# Designing an antibody Fv against a ribosomal L7Ae family protein

The target was a ribosomal L7Ae/L30e/S12e/Gadd45 family protein from Eubacteriales.

Target sequence: MDNRLLSLLGIARRAGKLCLGSDAVQETALKGGCPLILFASDLSPRTARTVLAAAAKGNVETATLRENMDEIGCAIGKRTGVIAVNDKGFAKKLLALNAED

Starting Fv, numbered sequentially along each chain: VH: EVQLQESGPSLVKPSQTLSLTCSVTGDSVTSGGWSWIRKFPGNKLEYMGYISTYGITYYHPSLKSRISITRDTSKNQYYLQLNSVTTEDTATYYCASRVKPVWGAGTTVTVSS VL: DIVLTQSPATLSVTPGDSVSLSCRASQSYLFILHWYQQKSHESPRLLIKYDTTLESGIPSRFSGSGSGTDFTLSINSVETEDFGMYFCQQVMPIPHTFGGGTKLEIK

Co-folded model of the target and the binder:
Amino acid sequence: MDNRLLSLLGIARRAGKLCLGSDAVQETALKGGCPLILFASDLSPRTARTVLAAAAKGNVETATLRENMDEIGCAIGKRTGVIAVNDKGFAKKLLALNAED
Amino acid sequence: EVQLQESGPSLVKPSQTLSLTCSVTGDSVTSGGWSWIRKFPGNKLEYMGYISTYGITYYHPSLKSRISITRDTSKNQYYLQLNSVTTEDTATYYCASRVKPVWGAGTTVTVSS
Amino acid sequence: DIVLTQSPATLSVTPGDSVSLSCRASQSYLFILHWYQQKSHESPRLLIKYDTTLESGIPSRFSGSGSGTDFTLSINSVETEDFGMYFCQQVMPIPHTFGGGTKLEIK
Repeated sequence: MDNRLLSLLGIARRAGKLCLGSDAVQETALKGGCPLILFASDLSPRTARTVLAAAAKGNVETATLRENMDEIGCAIGKRTGVIAVNDKGFAKKLLALNAED
Repeated sequence: EVQLQESGPSLVKPSQTLSLTCSVTGDSVTSGGWSWIRKFPGNKLEYMGYISTYGITYYHPSLKSRISITRDTSKNQYYLQLNSVTTEDTATYYCASRVKPVWGAGTTVTVSS
Repeated sequence: DIVLTQSPATLSVTPGDSVSLSCRASQSYLFILHWYQQKSHESPRLLIKYDTTLESGIPSRFSGSGSGTDFTLSINSVETEDFGMYFCQQVMPIPHTFGGGTKLEIK
């Protein structure tokens, strides 16, 4: 209920600062990069391999969330395992929240 | 192409602070995140922590009370500081890119009186 | 933390033999595996990235396979330059973790 990361993710979604889904996120990573890519905790390994390789080519930092695709879906209105964060301010805050114990 | 080089003292006395520098060439230290990893005698590897693109740090829980990772963007370097060392901190220390699987050559630090 | 267990600890072989090195994860959490070779006093040399992708410039006698918790590095027809340490690394959940290594040595 009081998940600060998911709440911020919802705010970023409403601000139009998220790109959702494996194909779109890979394209963003390869086409000049983005501030951050996030993975759901239950993303399939096949999708994770592909996106992680694209992120490395685009020199994009990634982070794996503790939250699963269902929890993300509830927070942002669409179930997804891969999110590009297209704003440096949101990216910094999301990373800080994910790094907390 | 990204290259990393560790530098610092090879010998540190117990209770002192170990300070190491990683010099990065071929990429910006503000891009992609940067890690410190160490290899103990006996070949066991430990991930110590990293500093992100945005200066956010992660530290392994076993080290959290005495580790600090920082960077200097004007020198394109990042740093490890490990306080209150003991002989158990004797290891080879590596810097590494977090985004790409690229490592430095490593620098061996012995903690001995 | 994901514990990676490599086996065997040591493999003694003759050049020309084909070998398989095992890396097994303690849990099935989402993770991605890299394989490295490390010779004495050198930095780790990347062989296989993202579970199965051969790194550019690495001979095709090296291959990676596996899924879930069980992964294998294969060397088809070992050459003399292949002797050394091999270790696996998982790279998605923090902290990254490493296997204990397999020493490939000449018989």

All structures and binding effects here were computed rather than measured, and could be mistaken.

## The heavy-chain loops and CDR-L3

The first candidate, H:D27Y/H:G33N/H:Y54S, was computed to bind far more weakly than the starting design. (H: and L: mark the binder's heavy and light chains; target residues have no prefix.) Originally, H:D27 hydrogen-bonded to N59 and H:G33 grazed E61. H:Y54, in CDR-H2, hydrogen-bonded to the P35 backbone and lay against P35, K88, A91, K92 and L95. Serine probably could not cover that surface, but the mutant had no reliable modelled pose, leaving the cause uncertain.

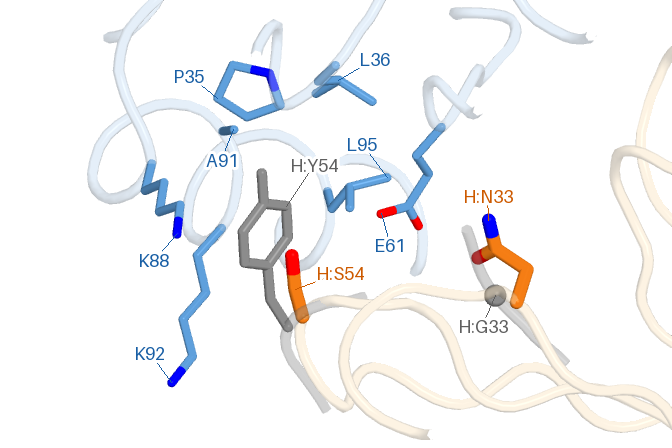
H:Y54S and H:G33N near P35, E61 and K92, with old side chains gray, new ones orange and target residues blue. In every panel, a dashed line is a polar contact in that particular model; the description keeps to bonds found in a majority of the models.

H:I56V/L:V91I/L:P93H was predicted to favor binding and became the best design so far. The shorter H:V56 kept L95 and A96 but let go of K92, while L:I91, like the valine before it, only brushed L52. In CDR-L3, L:H93 reached T64, which proline had not steadily contacted. L:M92 also gained a backbone hydrogen bond to T64, and L:I32 picked up P45. A better-seated light chain may explain the gain.

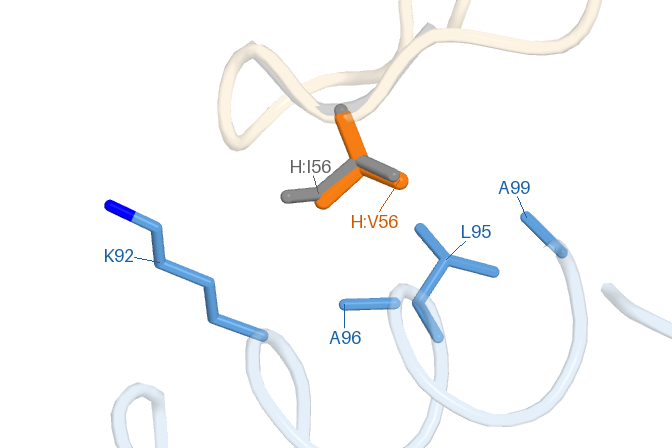
H:I56V beside K92, L95 and A96.

With H:Y54L/H:V99Q/L:T52N, the binder was expected to hold the target much as before, so the best design so far stood. Leucine lost the P35 hydrogen bond but kept hydrophobic contact with A91 and K92. In CDR-H3, glutamine only skimmed N59, V60 and E61, where valine had rested against these and A56. L:N52 made faint contact with R49. The thinner contacts carried no evident net cost.

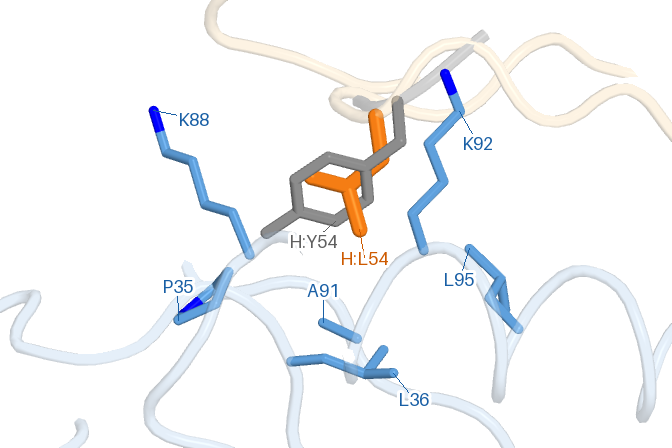
H:Y54L among P35, K88, A91 and K92.

The H:Y50F/H:Y58D/L:L30Y variant bound less strongly in the model than the best design so far. H:F50 lost tyrosine's marginal contacts, while H:D58 settled against A99. In CDR-L1, L:L30 had touched L43, P45 and A48, but tyrosine retained only P45, and L:M92 traded F39 for A48. The ring may have been a poor fit for leucine's site.

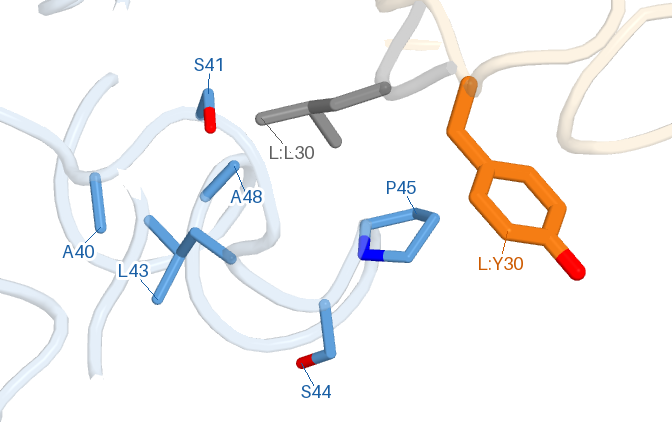
L:L30Y near L43, P45 and A48.

Once H:S31N/H:Y54L/H:G55E was introduced, predicted binding was neither tighter nor weaker. H:N31 lost serine's hydrogen bond to N59, and H:E55, like glycine, found no steady partner. H:L54 gave up P35 but stayed against K88, A91 and K92. A new backbone hydrogen bond from H:G33 to E61 and contact between H:V56 and K92 may have offset the losses.

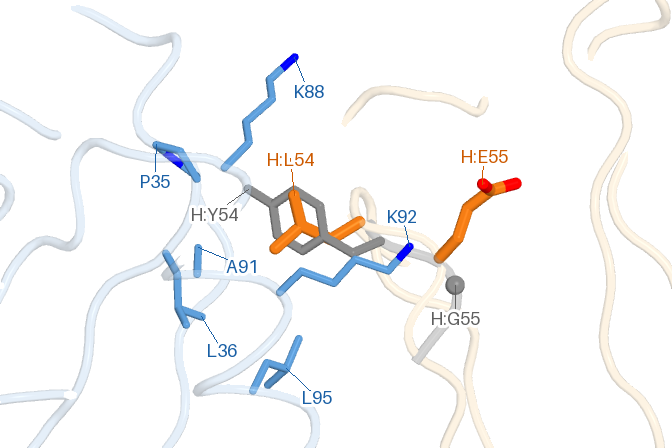
H:Y54L and H:G55E near K88, A91 and K92.

Introduced into the best design so far, H:S31A/H:Y54R/L:L30I produced a predicted loss in binding. H:A31 still hydrogen-bonded to N59, now through backbone, and L:I30 left A48 to lie along D42 through P45. H:R54 lost P35 and A91 and put a positive charge close to K88. Repulsion was a plausible contributor, though the other mutations could have shared the blame.

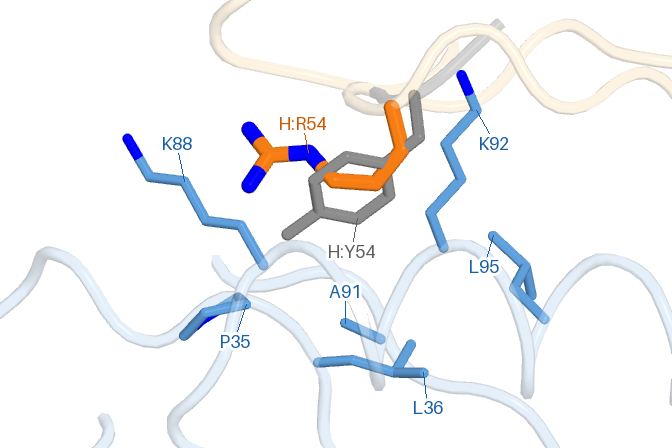
H:Y54R beside K88 and K92.

## Around E61 and the R49 helix

Computed against the best design so far, H:G32N/H:G33V/L:F31I was positive for binding and was carried forward. Both CDR-H1 glycines had only grazed E61. H:V33 now rested against it, while H:N32 had no steady contact and L:I31 newly brushed P45. L:L30 shifted from P45 to S41, and the salt bridge between H:R98 and E61 disappeared. Valine may have filled space or stiffened the loop, although its contribution was not isolated.

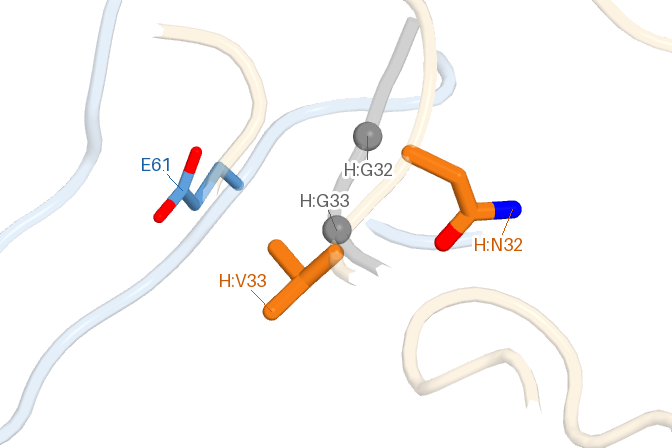
H:G33V and H:G32N near E61.

H:Y50T/H:T53S/L:Y50R had a neutral influence on predicted binding and was not kept. H:T50 lost only a faint touch on A99. Serine preserved the hydroxyl of H:T53, along with its side-chain and backbone hydrogen bonds to E61. In CDR-L2, L:R50 lay against R49 and L52 as tyrosine had, and added A53, perhaps because arginine's long hydrocarbon stem can stand in for a ring.

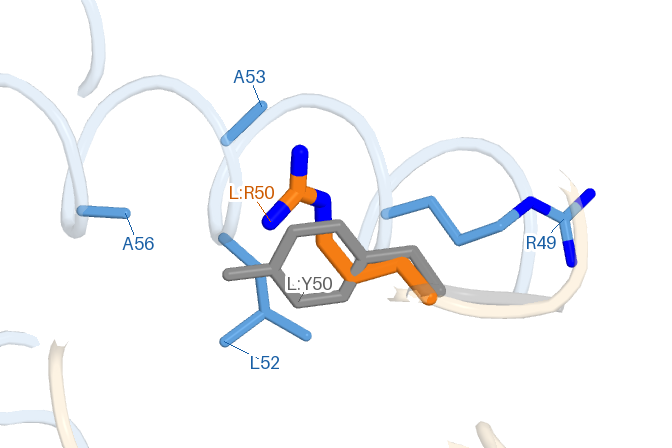
L:Y50R against R49, L52 and A53.

With H:S52Q/L:L30F/L:Y50F, the binder was expected to bind far less avidly, although all the new side chains made more contact. H:Q52 pressed against L95, L:F30 extended beyond S41 and L43 to F39, A48 and T64, and L:F50 added A53 and A56. However, H:T53 lost its backbone hydrogen bond to E61, and H:V56 lost L95. The extra bulk may have pushed CDR-H2 out of place.

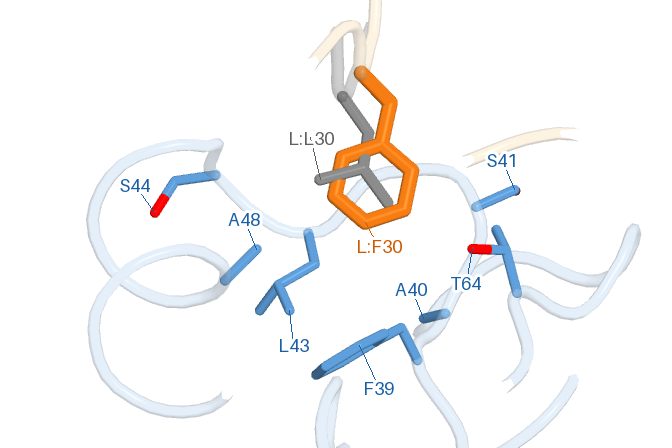
L:L30F among F39, S41, L43, A48 and T64.

The H:S31N/H:Y54L/L:I32V variant was modelled as binding about as strongly as the best design so far. H:N31 preserved the backbone hydrogen bond to N59, and H:L54 again kept A91 and K92. L:I32 had spanned P45, A48, R49 and L52, whereas valine held only R49, though L:Y50 gained A53. The contacts did not explain why this shrinkage cost so little.

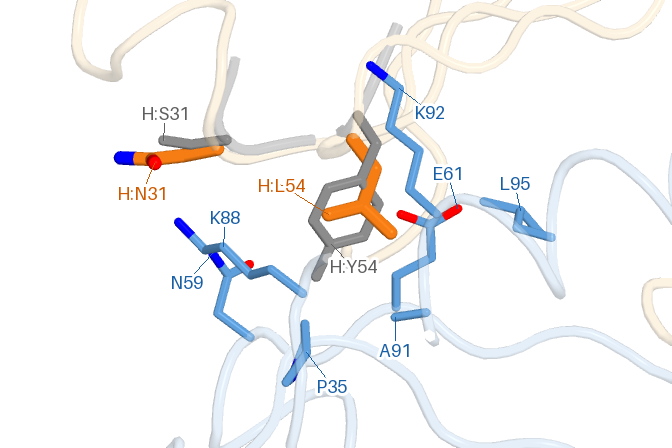
H:Y54L and H:S31N, with P35, N59, A91 and K92.

Once H:T53K/L:Y29F/L:I32L was in place, predicted affinity again stayed about level. Lysine lost threonine's side-chain hydrogen bond to E61, but kept the backbone one and bonded to the backbone of N59, possibly a fair exchange. L:F29 skimmed S41 just as tyrosine had. L:L32 gave up L52 but still covered P45, A48 and R49.

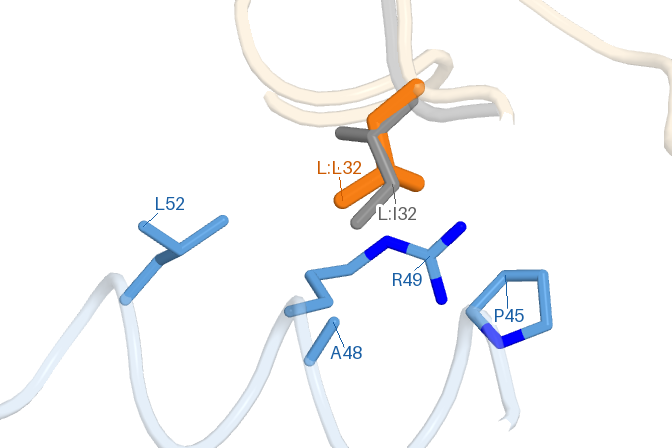
L:I32L against P45, A48, R49 and L52.

Adding H:Y58L/L:Y50W/L:D51Y produced a loss in computed binding. H:L58 kept the contact with A99. L:W50 spread onto A53 and A56 and made a backbone hydrogen bond to R49, while L:T52 also bonded to that arginine. L:Y51 still touched R49 but could not form aspartate's salt bridge. The lost charge pairing, or crowding by adjacent large rings, may have outweighed the additions.

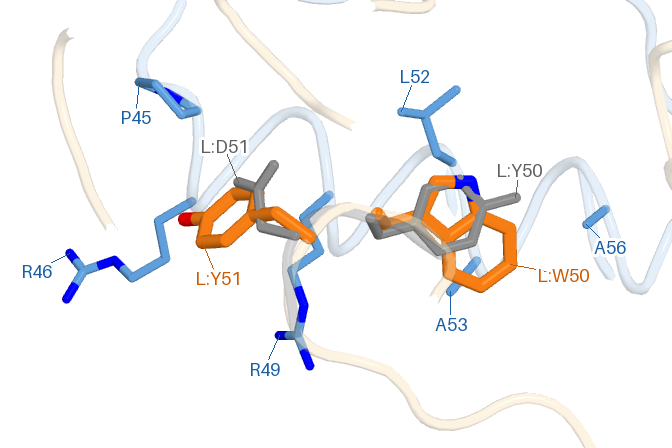
L:Y50W and L:D51Y beside R49, L52, A53 and A56.

H:T53G/L:L30D/L:D51L was predicted to disfavor binding. Glycine lost the hydrogen bonds that H:T53 had made to E61. L:D30 dropped S41 and set a charge against hydrophobic L43, while L:L51 touched R49 without a salt bridge. L:M92 also slipped from L52 to A48. Each mutation offered a plausible chemical penalty, so none could be singled out.

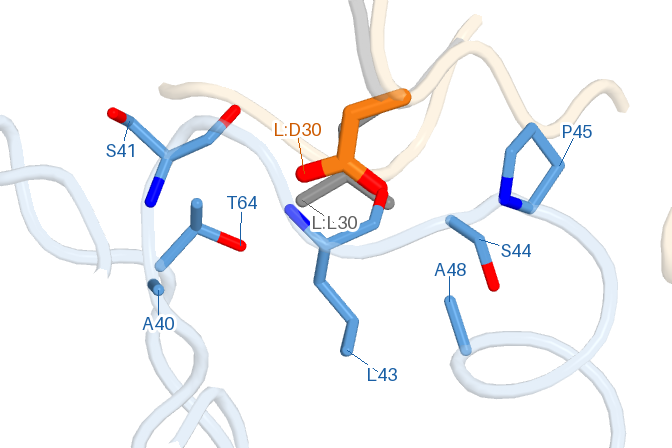
L:L30D near S41 and L43.

## The K92 helix and the light-chain contacts

With H:Y54L/L:Y29G/L:D51A, the binder was expected to bind about as well as before. H:L54 retained A91 and K92, H:V56 regained K92, and L:G29 brushed P45 instead of S41. L:A51 lost R49 altogether, so the salt bridge appeared dispensable here. That suggested the earlier losses with L:D51Y and L:D51L owed more to their bulk or to the accompanying mutations.

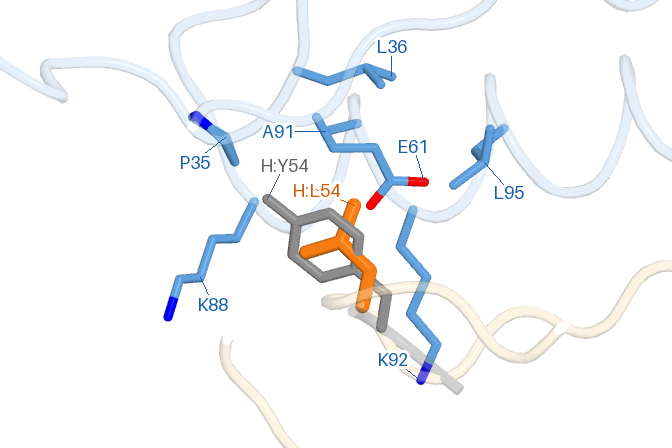
H:Y54L near P35, A91, K92 and L95.

The H:Y54M/L:Y29H/L:M92L variant also matched the best design so far in predicted strength. H:M54 lost P35 and K88 but lay against L36, A91, K92 and L95, suggesting that a flexible hydrophobic side chain could serve there. L:H29 stayed marginal at S41. L:L92 preserved methionine's contacts with F39 and L52 and the backbone hydrogen bond to T64. The framework salt bridge from H:K64 to D101 vanished without an evident net penalty.

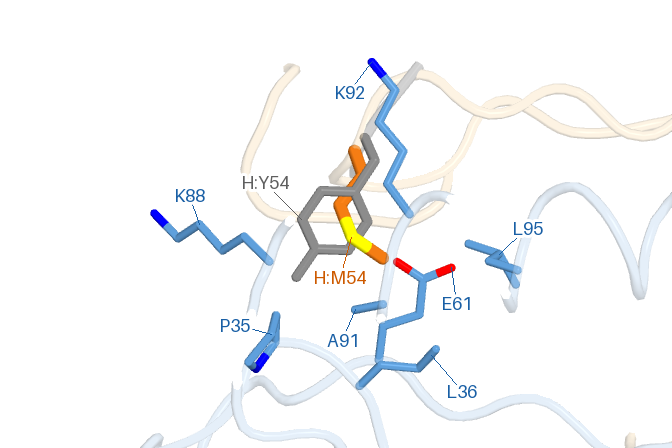
H:Y54M among L36, A91, K92 and L95.

## What the target wants from a binder

The best design overall combined H:I56V/L:V91I/L:P93H with H:G32N/H:G33V/L:F31I. It was predicted to bind better than the start, with a confidently modelled interface.

Its sequence: VH: EVQLQESGPSLVKPSQTLSLTCSVTGDSVTSNVWSWIRKFPGNKLEYMGYISTYGVTYYHPSLKSRISITRDTSKNQYYLQLNSVTTEDTATYYCASRVKPVWGAGTTVTVSS VL: DIVLTQSPATLSVTPGDSVSLSCRASQSYLIILHWYQQKSHESPRLLIKYDTTLESGIPSRFSGSGSGTDFTLSINSVETEDFGMYFCQQIMHIPHTFGGGTKLEIK

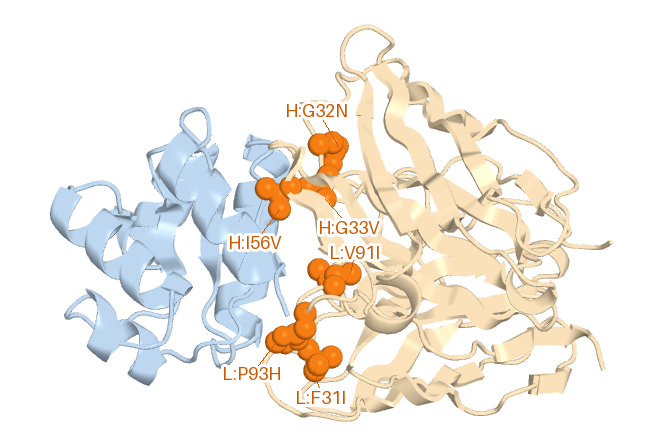
The whole final complex, with the target pale blue, the binder pale orange and side chains that differ from the start as orange spheres.

Mutations always came in groups, so preferences at single positions remain inferences. On the heavy chain, the predictions favored a sizeable hydrophobic residue at H:54 against A91 and K92: tyrosine, leucine or methionine, rather than serine or arginine. Valine suited H:56 beside L95 and A96, and H:33 beside E61. H:53 fared best when it hydrogen-bonded to E61, as threonine, serine and lysine did.

On the light chain, they favored leucine at L:30 beside L43, where every replacement appeared in a candidate with weaker predicted binding. They also favored an aliphatic residue at L:32 and tyrosine or arginine at L:50 along the R49 helix, with aspartate or alanine at L:51. Methionine or leucine at L:92 covered F39 and L52 while making a backbone hydrogen bond to T64.

The changes to avoid, according to the predictions, were positive charge at H:54 near K88, glycine at H:53, a ring or charge at L:30, and bulky residues at L:51. Overall, they favored well-fitted hydrophobic side chains and preserved backbone hydrogen bonds over extra bulk, even when that bulk touched more of the target.